The target is a bacterial Asn/Gln amidotransferase domain-containing protein, shown here as: MLLQALQTEVTQALKSGDRVRVETLRFLLSAIRNSAIAKYGNKGQEAMTDEDVLEVIKKQVKTHRESIEAFASAGRQELANTEKAQLAILESYLPKQVSDEDIKKILEPVVASGEKNFGLLMGQAMKAVKGQADGGRVSAILKQMLQIPQG

The starting design is a 63-residue minibinder: SEEEEYMQEPSRAFKLFQELVEAGKGTLEELFNAVAEKAEKAEGIQNYFYRIVAKLLFKKANQ

Backbone model:
């Protein structure tokens, strides 16, 4: 399903003239095709799961982040900006990284539950965010919402 | 196809990276800056190609 959506997105980006998106997705689809052949041979794309596709996307996200650091640290801001634009496109297909404000909205019912035990609240908070934030980030935000001093 | 061209660019980029390091015609920082300058002047697939080479040089310099 994700692979088919990406293939459709290339066509739509071509029609809209979104050149950065076309280039980003063409390279991604090429990497997915290579991964499919390596993992599944002749069954290739038919055998690719959404998880397989997400792993390829995550690898490219890491590569783009490394390039942003390299170009930004060298004062090559236009190259860094190109990398950032492509990174943002790739990140849009990953499980959403939510803002602190979005996490606070998700955690409002947890804080309002009346539960006083932080450990139980933390367990409820982790369930509420559904993997959209790591435990350290959730803990820090939960403590902030409860007005607990952060060490 | 264009997809096939994009499939080959990382291999070509890694080959050029290896050649630049083996030739030893400058520090890794000097090579990075030269390649980054080529990327800035390039468009499309070539801009992408040189960005990969520059990233590889930067990563090696910081190992």
């Amino acid at each position: 399903m994700l692979l088919q959506a990406l293939q459709t997105e290339v066509t739509q980006a071509l029609k809209s003239g979104d050149r950065v998106r076309v280039e980003t997705l063409r390279f991604l689809l090429s990497a997915i095709r290579n991964s499919a052949i390596a993992k599944y041979g002749n069954k290739g794309q038919e055998a690719m799961t959404d998880e397989d596709v997400l792993e390829v996307i995550k690898k490219q996200v890491k590569t783009h982040r490394e390039s942003i650091e390299a170009f930004a640290s060298a004062g090559r801001q236009e190259l860094a900006n190109t990398e950032k634009a492509q990174l943002a496109i790739l990140e849009s297909y990953l499980p959403k990284q939510v803002s602190d404000e979005d996490i606070k909205k998700i955690l409002e019912p947890v804080v309002a539950s009346g539960e006083k035990n932080f450990g139980l609240l933390m367990g409820q908070a982790m369930k509420a965010v559904k993997g959209q934030a790591d435990g350290g980030r959730v803990s820090a935000i939960l403590k902030q919402m409860l007005q607990i001093p952060q060490g | 196809s264009e997809e096939e061209e994009y499939m080959q660019e990382p291999s070509r980029a890694f080959k050029l990276f290896q050649e630049l390091v083996e030739a030893g015609k400058g520090t890794l920082e000097e090579l990075f800056n030269a390649v980054a300058e080529k990327a800035e002047k390039a468009e499309g697939i070539q801009n992408y190609f040189y960005r990969i080479v520059a990233k590889l040089l930067f990563k090696k310099a910081n190992q």

The site is mostly helical. Binder helix 1 lies against target R26, F27, S30 and R33. Helix 2 covers target A70, F71, A74 and L79, along with the loop residue R76. Helix 3 shares several of these partners and forms salt bridges with target E66 and E83. All structures and binding changes here are computed, and none has been confirmed by measurement. Each mutant is made from the best design so far, the incumbent, and compared with it.

The bottom line on E3A is much poorer predicted binding. In helix 1, binder E3 makes a backbone hydrogen bond to target S30, whereas alanine only grazes target R26. Alanine has the same backbone atoms, so the loss may reflect a shift in how the helix sits once its negative charge near the target's arginines is reduced.

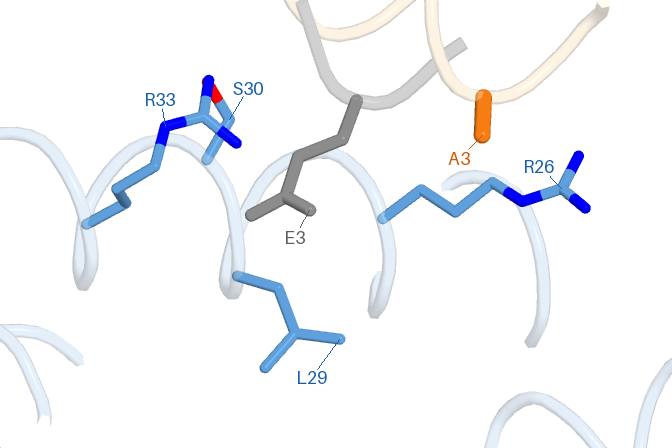
E3A beside target R26, S30 and R33, with the old side chain gray, the new one orange and target residues blue. These views use one predicted model apiece and draw its polar contacts as dashes; a bond that most other predictions lack is treated as absent in the text.

The N33W mutant is predicted to be a far weaker binder than the incumbent. Binder N33, in helix 2, hydrogen-bonds to target R76 through both backbone and side chain. With tryptophan, the complex has no reliable modelled arrangement, perhaps because a bulky ring cannot stand in for a small amide beside the loop.

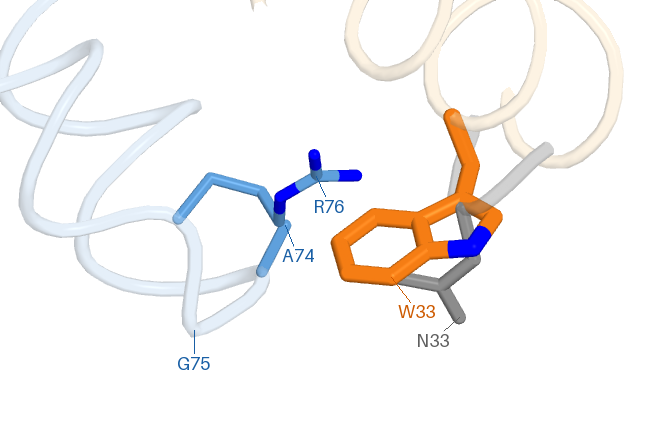
N33W with target A74, G75 and R76.

With A36Y, the modelled association deteriorates sharply. The methyl group of binder A36 rests against target R76, and the tyrosine mutant cannot be placed with confidence. Helix 2 probably approaches too closely here to admit a ring.

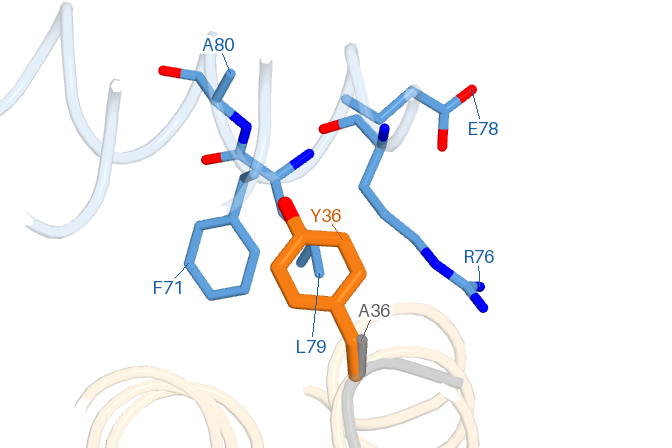
A36Y laid onto the earlier design's pose, near target F71, R76 and L79.

N33L seems to diminish predicted affinity greatly. Leucine gives up the hydrogen bonds to target R76 and only brushes that residue and A74. Helix 1 gains contacts, pairing binder E2, E3 and Y6 with target R19, R26 and E23 respectively, but these apparently do not compensate. Since leucine is close to asparagine in size, the result suggests that polarity matters here.

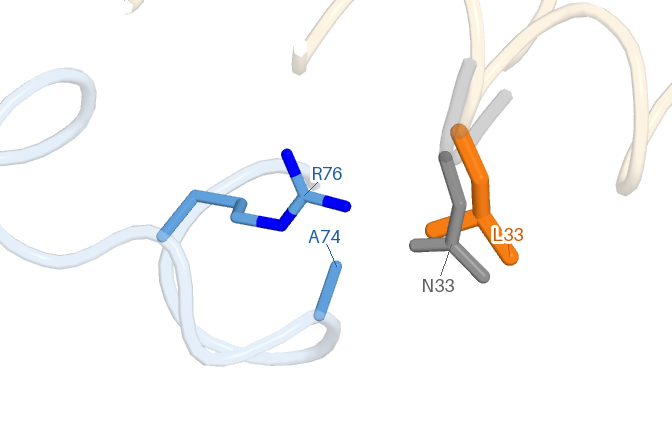
N33L beside target A74 and R76.

Set against the incumbent, R51W is computed to be far worse. Binder R51, in helix 3, lies against target F71, L79 and T82, forms a salt bridge with E83 and hydrogen-bonds to Q86. Tryptophan yields no dependable pose. It offers nonpolar surface, but lacks the flexibility and charged tip that seem to suit this mixed patch.

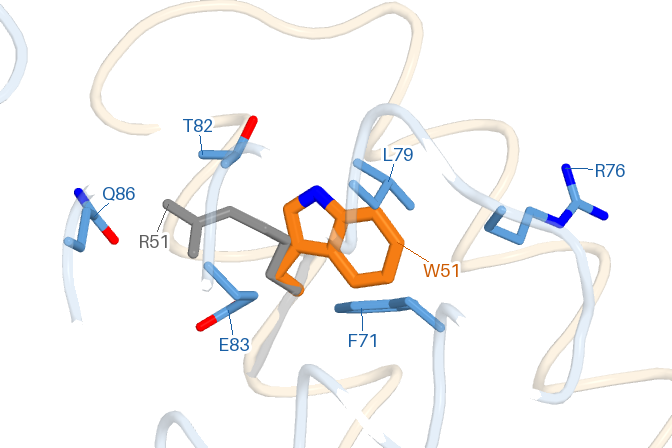
R51W overlaid on the earlier pose, among target F71, L79, E83 and Q86.

Binding after A36D is predicted to be much weaker. An acid beside target R76 might look attractive, yet the alanine's close contact gives way to an uncertain complex. As with tyrosine, a lack of room is a plausible cause, and aspartate is also costly to strip of water.

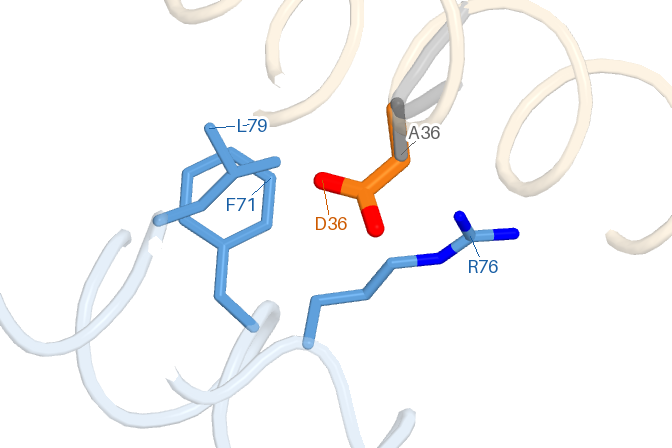
A36D superimposed on the earlier pose, with target F71, R76 and L79.

For N47W, the verdict is much poorer predicted binding. Binder N47, in helix 3, hardly reaches target L79 and T82, while tryptophan settles against T82, E83 and Q86. New hydrogen bonds join binder Y48 to target Q86 and binder R51 to target H64. However, R51 loses its contact with target L79 and its bond to Q86, and binder K55 parts from target S67. The added contacts may come at the expense of more valuable ones.

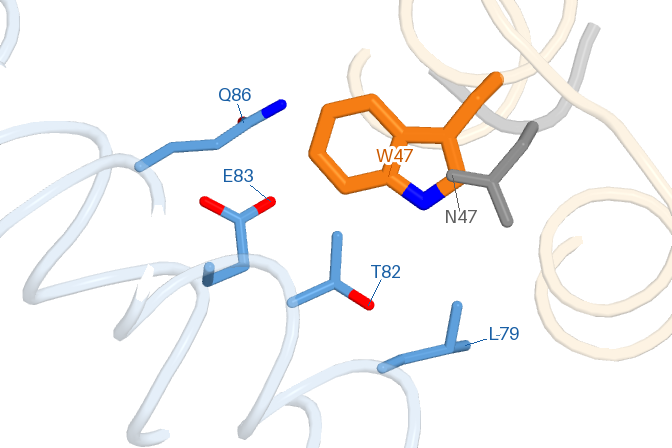
N47W with target L79, T82, E83 and Q86.

The N47H mutant is expected to bind far more weakly than the incumbent. Histidine, like asparagine, makes only glancing contact with target L79 and T82. The contacts do not explain this result.

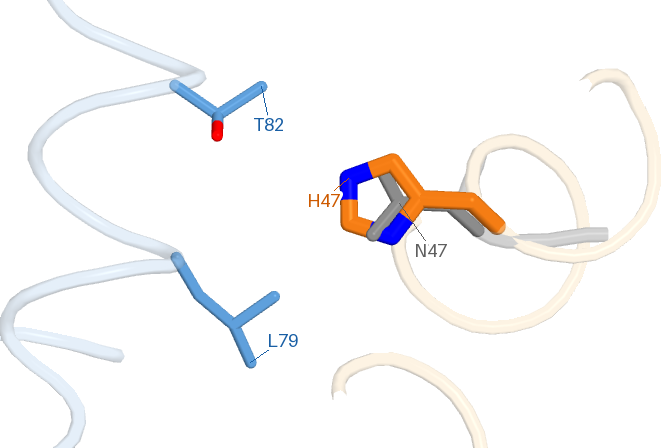
N47H near target L79 and T82.

With F32V, the computed association falls off steeply. Binder F32, in helix 2, covers a nonpolar patch formed by target A70, F71 and A74. Valine leaves the binder without a convincing placement. It is hydrophobic too, but probably too short to span the patch, and its branched shape is less suited to a helix.

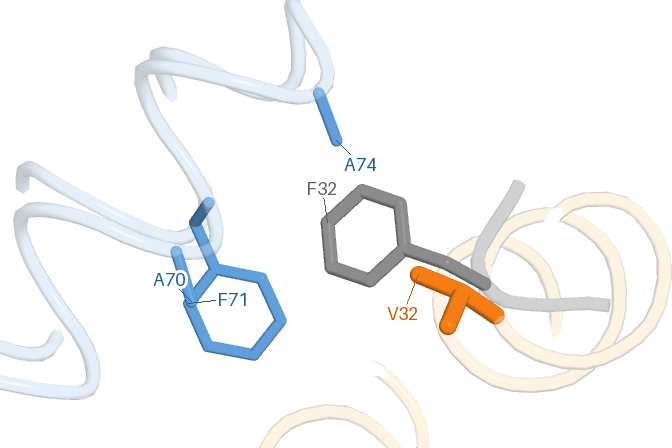
F32V facing target A70, F71 and A74.

N33Y appears to cut predicted affinity severely. The complex becomes too uncertain to show any replacement for the asparagine's hydrogen bonds to target R76. Together with tryptophan and leucine, tyrosine suggests that the starting design needs a compact polar group here.

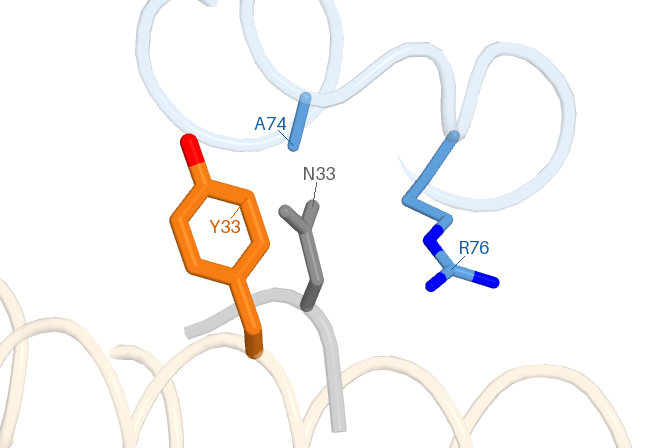
N33Y next to target A74 and R76.

Compared with the incumbent, R51D comes out far worse in the prediction. No trustworthy pose emerges. Aspartate is likely too short to reproduce the arginine's packing, and it would bring a negative charge toward target E83, the former salt-bridge partner.

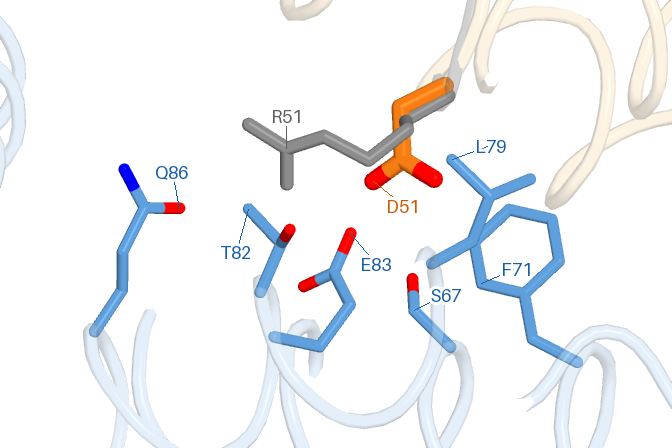
R51D laid onto the earlier pose, with target F71, L79, E83 and Q86.

Modelled binding after A39L is much weaker. Binder A39, in helix 2, touches target L79, and the leucine mutant has no well-defined position on the target. Two leucines are chemically compatible, so the likelier problem is that alanine already fills the available space.

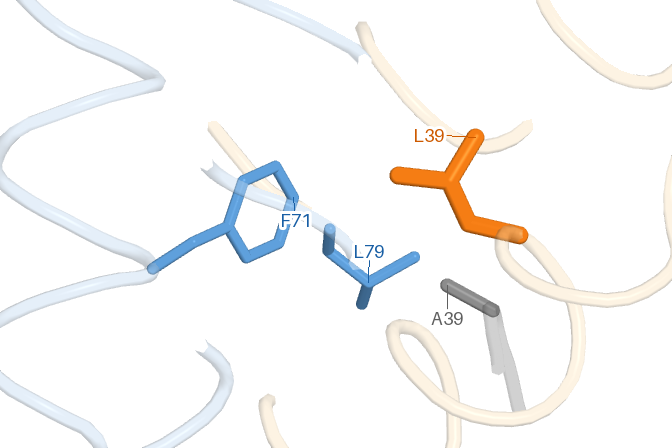
A39L beside target F71 and L79.

The upshot of K55L is improved predicted binding. Binder K55, in helix 3, lies against target E66 and S67 and forms a salt bridge with E66. Leucine retains only the packing against E66, while binder M7 gains a backbone hydrogen bond to target N34. Exposed salt bridges often contribute little, and leucine may help by stabilizing the helix and covering the nonpolar stem of the glutamate. This mutant becomes the incumbent.

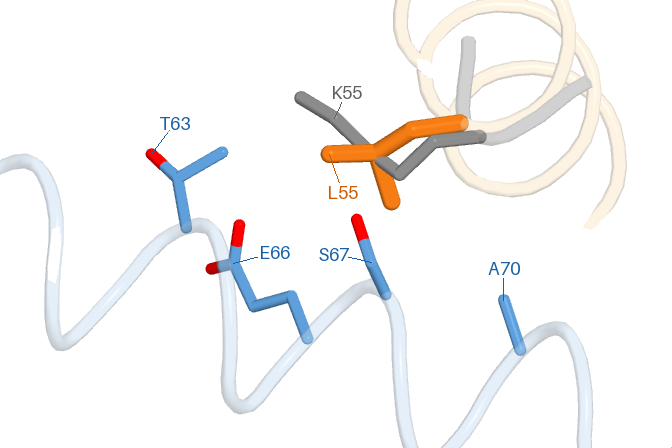
K55L with target T63, E66, S67 and A70.

Adding E9L gives a stronger predicted binder than the incumbent. Binder E9, in helix 1, has no consistent partner on the target, but leucine reaches target F27, a ring that binder Y6, P10 and Y48 also contact. It plausibly extends the nonpolar enclosure around that ring. Relative to the K55L design, binder F32 also gains contact with target A70, and binder Y48 a hydrogen bond to target H64. The incumbent now carries both K55L and E9L.

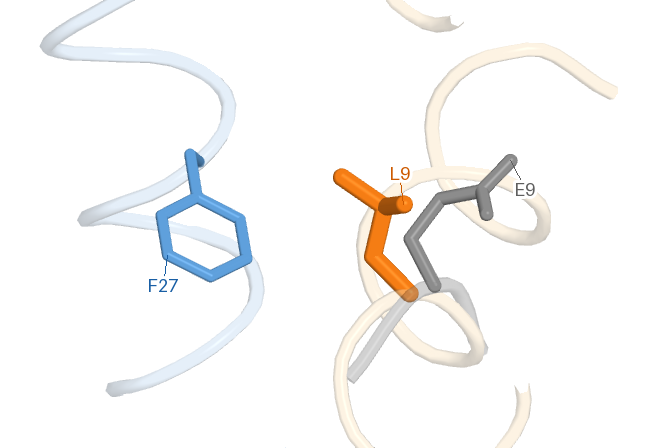
E9L beside target F27.

With F58I, the modelled association weakens. Both side chains reach from helix 3 to target A70, but in the mutant binder F32 loses its own contact with A70. The ring of F58 may therefore help to position F32, and it is retained.

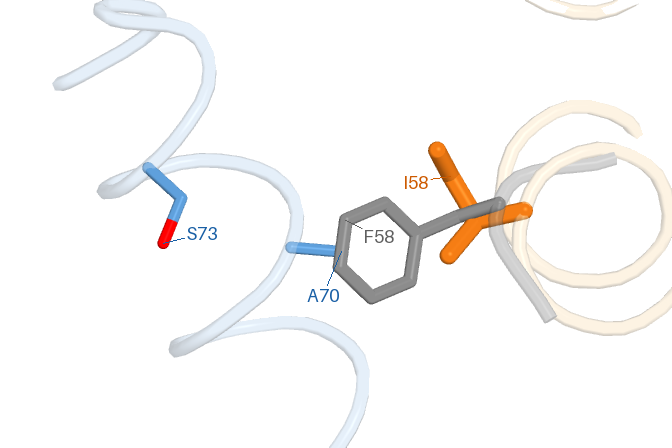
F58I near target A70 and S73.

Y6L seems to leave predicted affinity about intact. Binder Y6 rests on target R26 and F27 and makes a backbone hydrogen bond to S30, while leucine keeps only the R26 contact. Other binder residues may cover F27 well enough to absorb the loss. With no clear gain, the incumbent keeps its tyrosine.

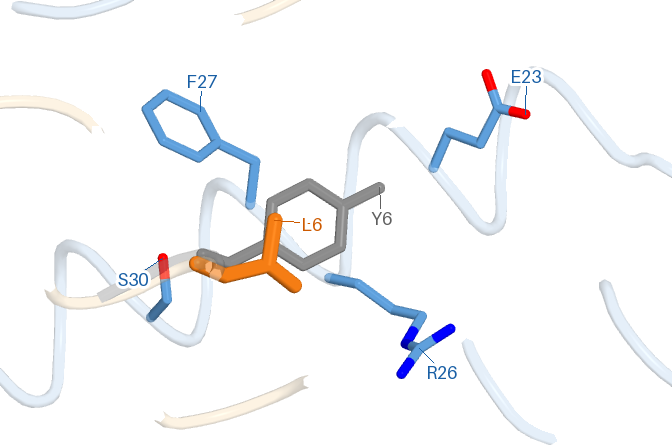
Y6L with target E23, R26, F27 and S30.

Relative to the incumbent, R51I is computed to be worse. Isoleucine still touches target F71 but forfeits L79, the salt bridge with E83 and the hydrogen bond to Q86. Binder Y48 trades its bond to target H64 for one to the backbone of target T24, and binder I52 meets target F27 as binder P10 leaves it. Nonpolar contact alone appears unable to replace the arginine, which stays.

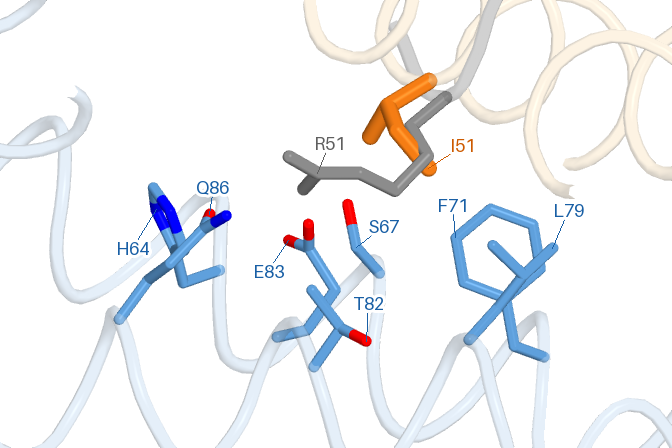
R51I among target H64, F71, L79, E83 and Q86.

Binding after R51E is expected to be far weaker. The binder no longer adopts a credible pose. Glutamate reaches farther than aspartate but carries the same charge, so repulsion from target E83 probably compounds the loss of the arginine's contacts.

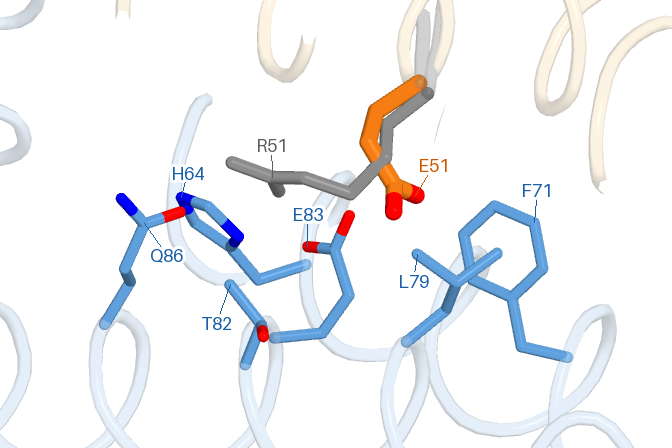
R51E overlaid on the earlier pose, with target F71, L79, E83 and Q86.

The best design of the series carries E9L and K55L. Its interface is modelled with confidence, and it is predicted to bind far better than the start.

Its sequence is: SEEEEYMQLPSRAFKLFQELVEAGKGTLEELFNAVAEKAEKAEGIQNYFYRIVALLLFKKANQ

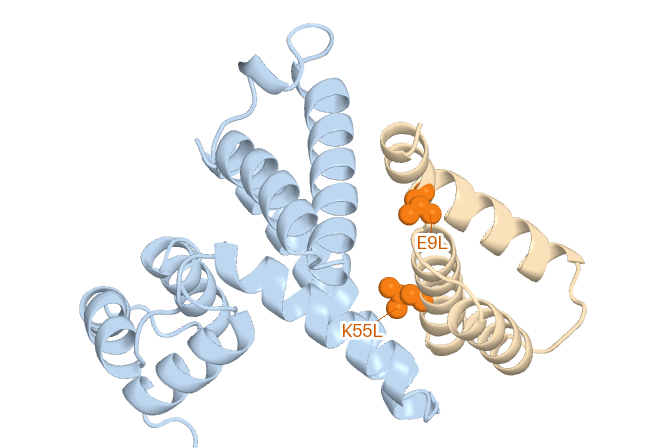
The whole final complex, with the target pale blue, the binder pale orange and the side chains from E9L and K55L as orange spheres.

The predictions favor a binder that covers the target's F27 and F71 with nonpolar surface and pairs the charges around them. Binder Y6, L9, P10 and Y48 surround target F27, with leucine also tolerated at position 6. The patch around target A70 and F71 prefers phenylalanine at binder positions 32 and 58 to the smaller branched residues tried. At position 55, leucine is favored over lysine, and in the final model binder K59 supplies a salt bridge to target E66.

Arginine is preferred at binder position 51, where it combines packing with polar bonds to target E83 and Q86. Binder E2, E3 and E40 pair with target R26, R33 and R76 respectively, though of these only E3 is tested. The predictions also favor alanine at binder positions 36 and 39 and asparagine at 33 and 47, even though neither asparagine makes a steady target contact in the final model. They argue against crowding helix 2 where it meets target R76 and L79, placing a ring at binder position 47, or putting an acid at position 51, opposite target E83.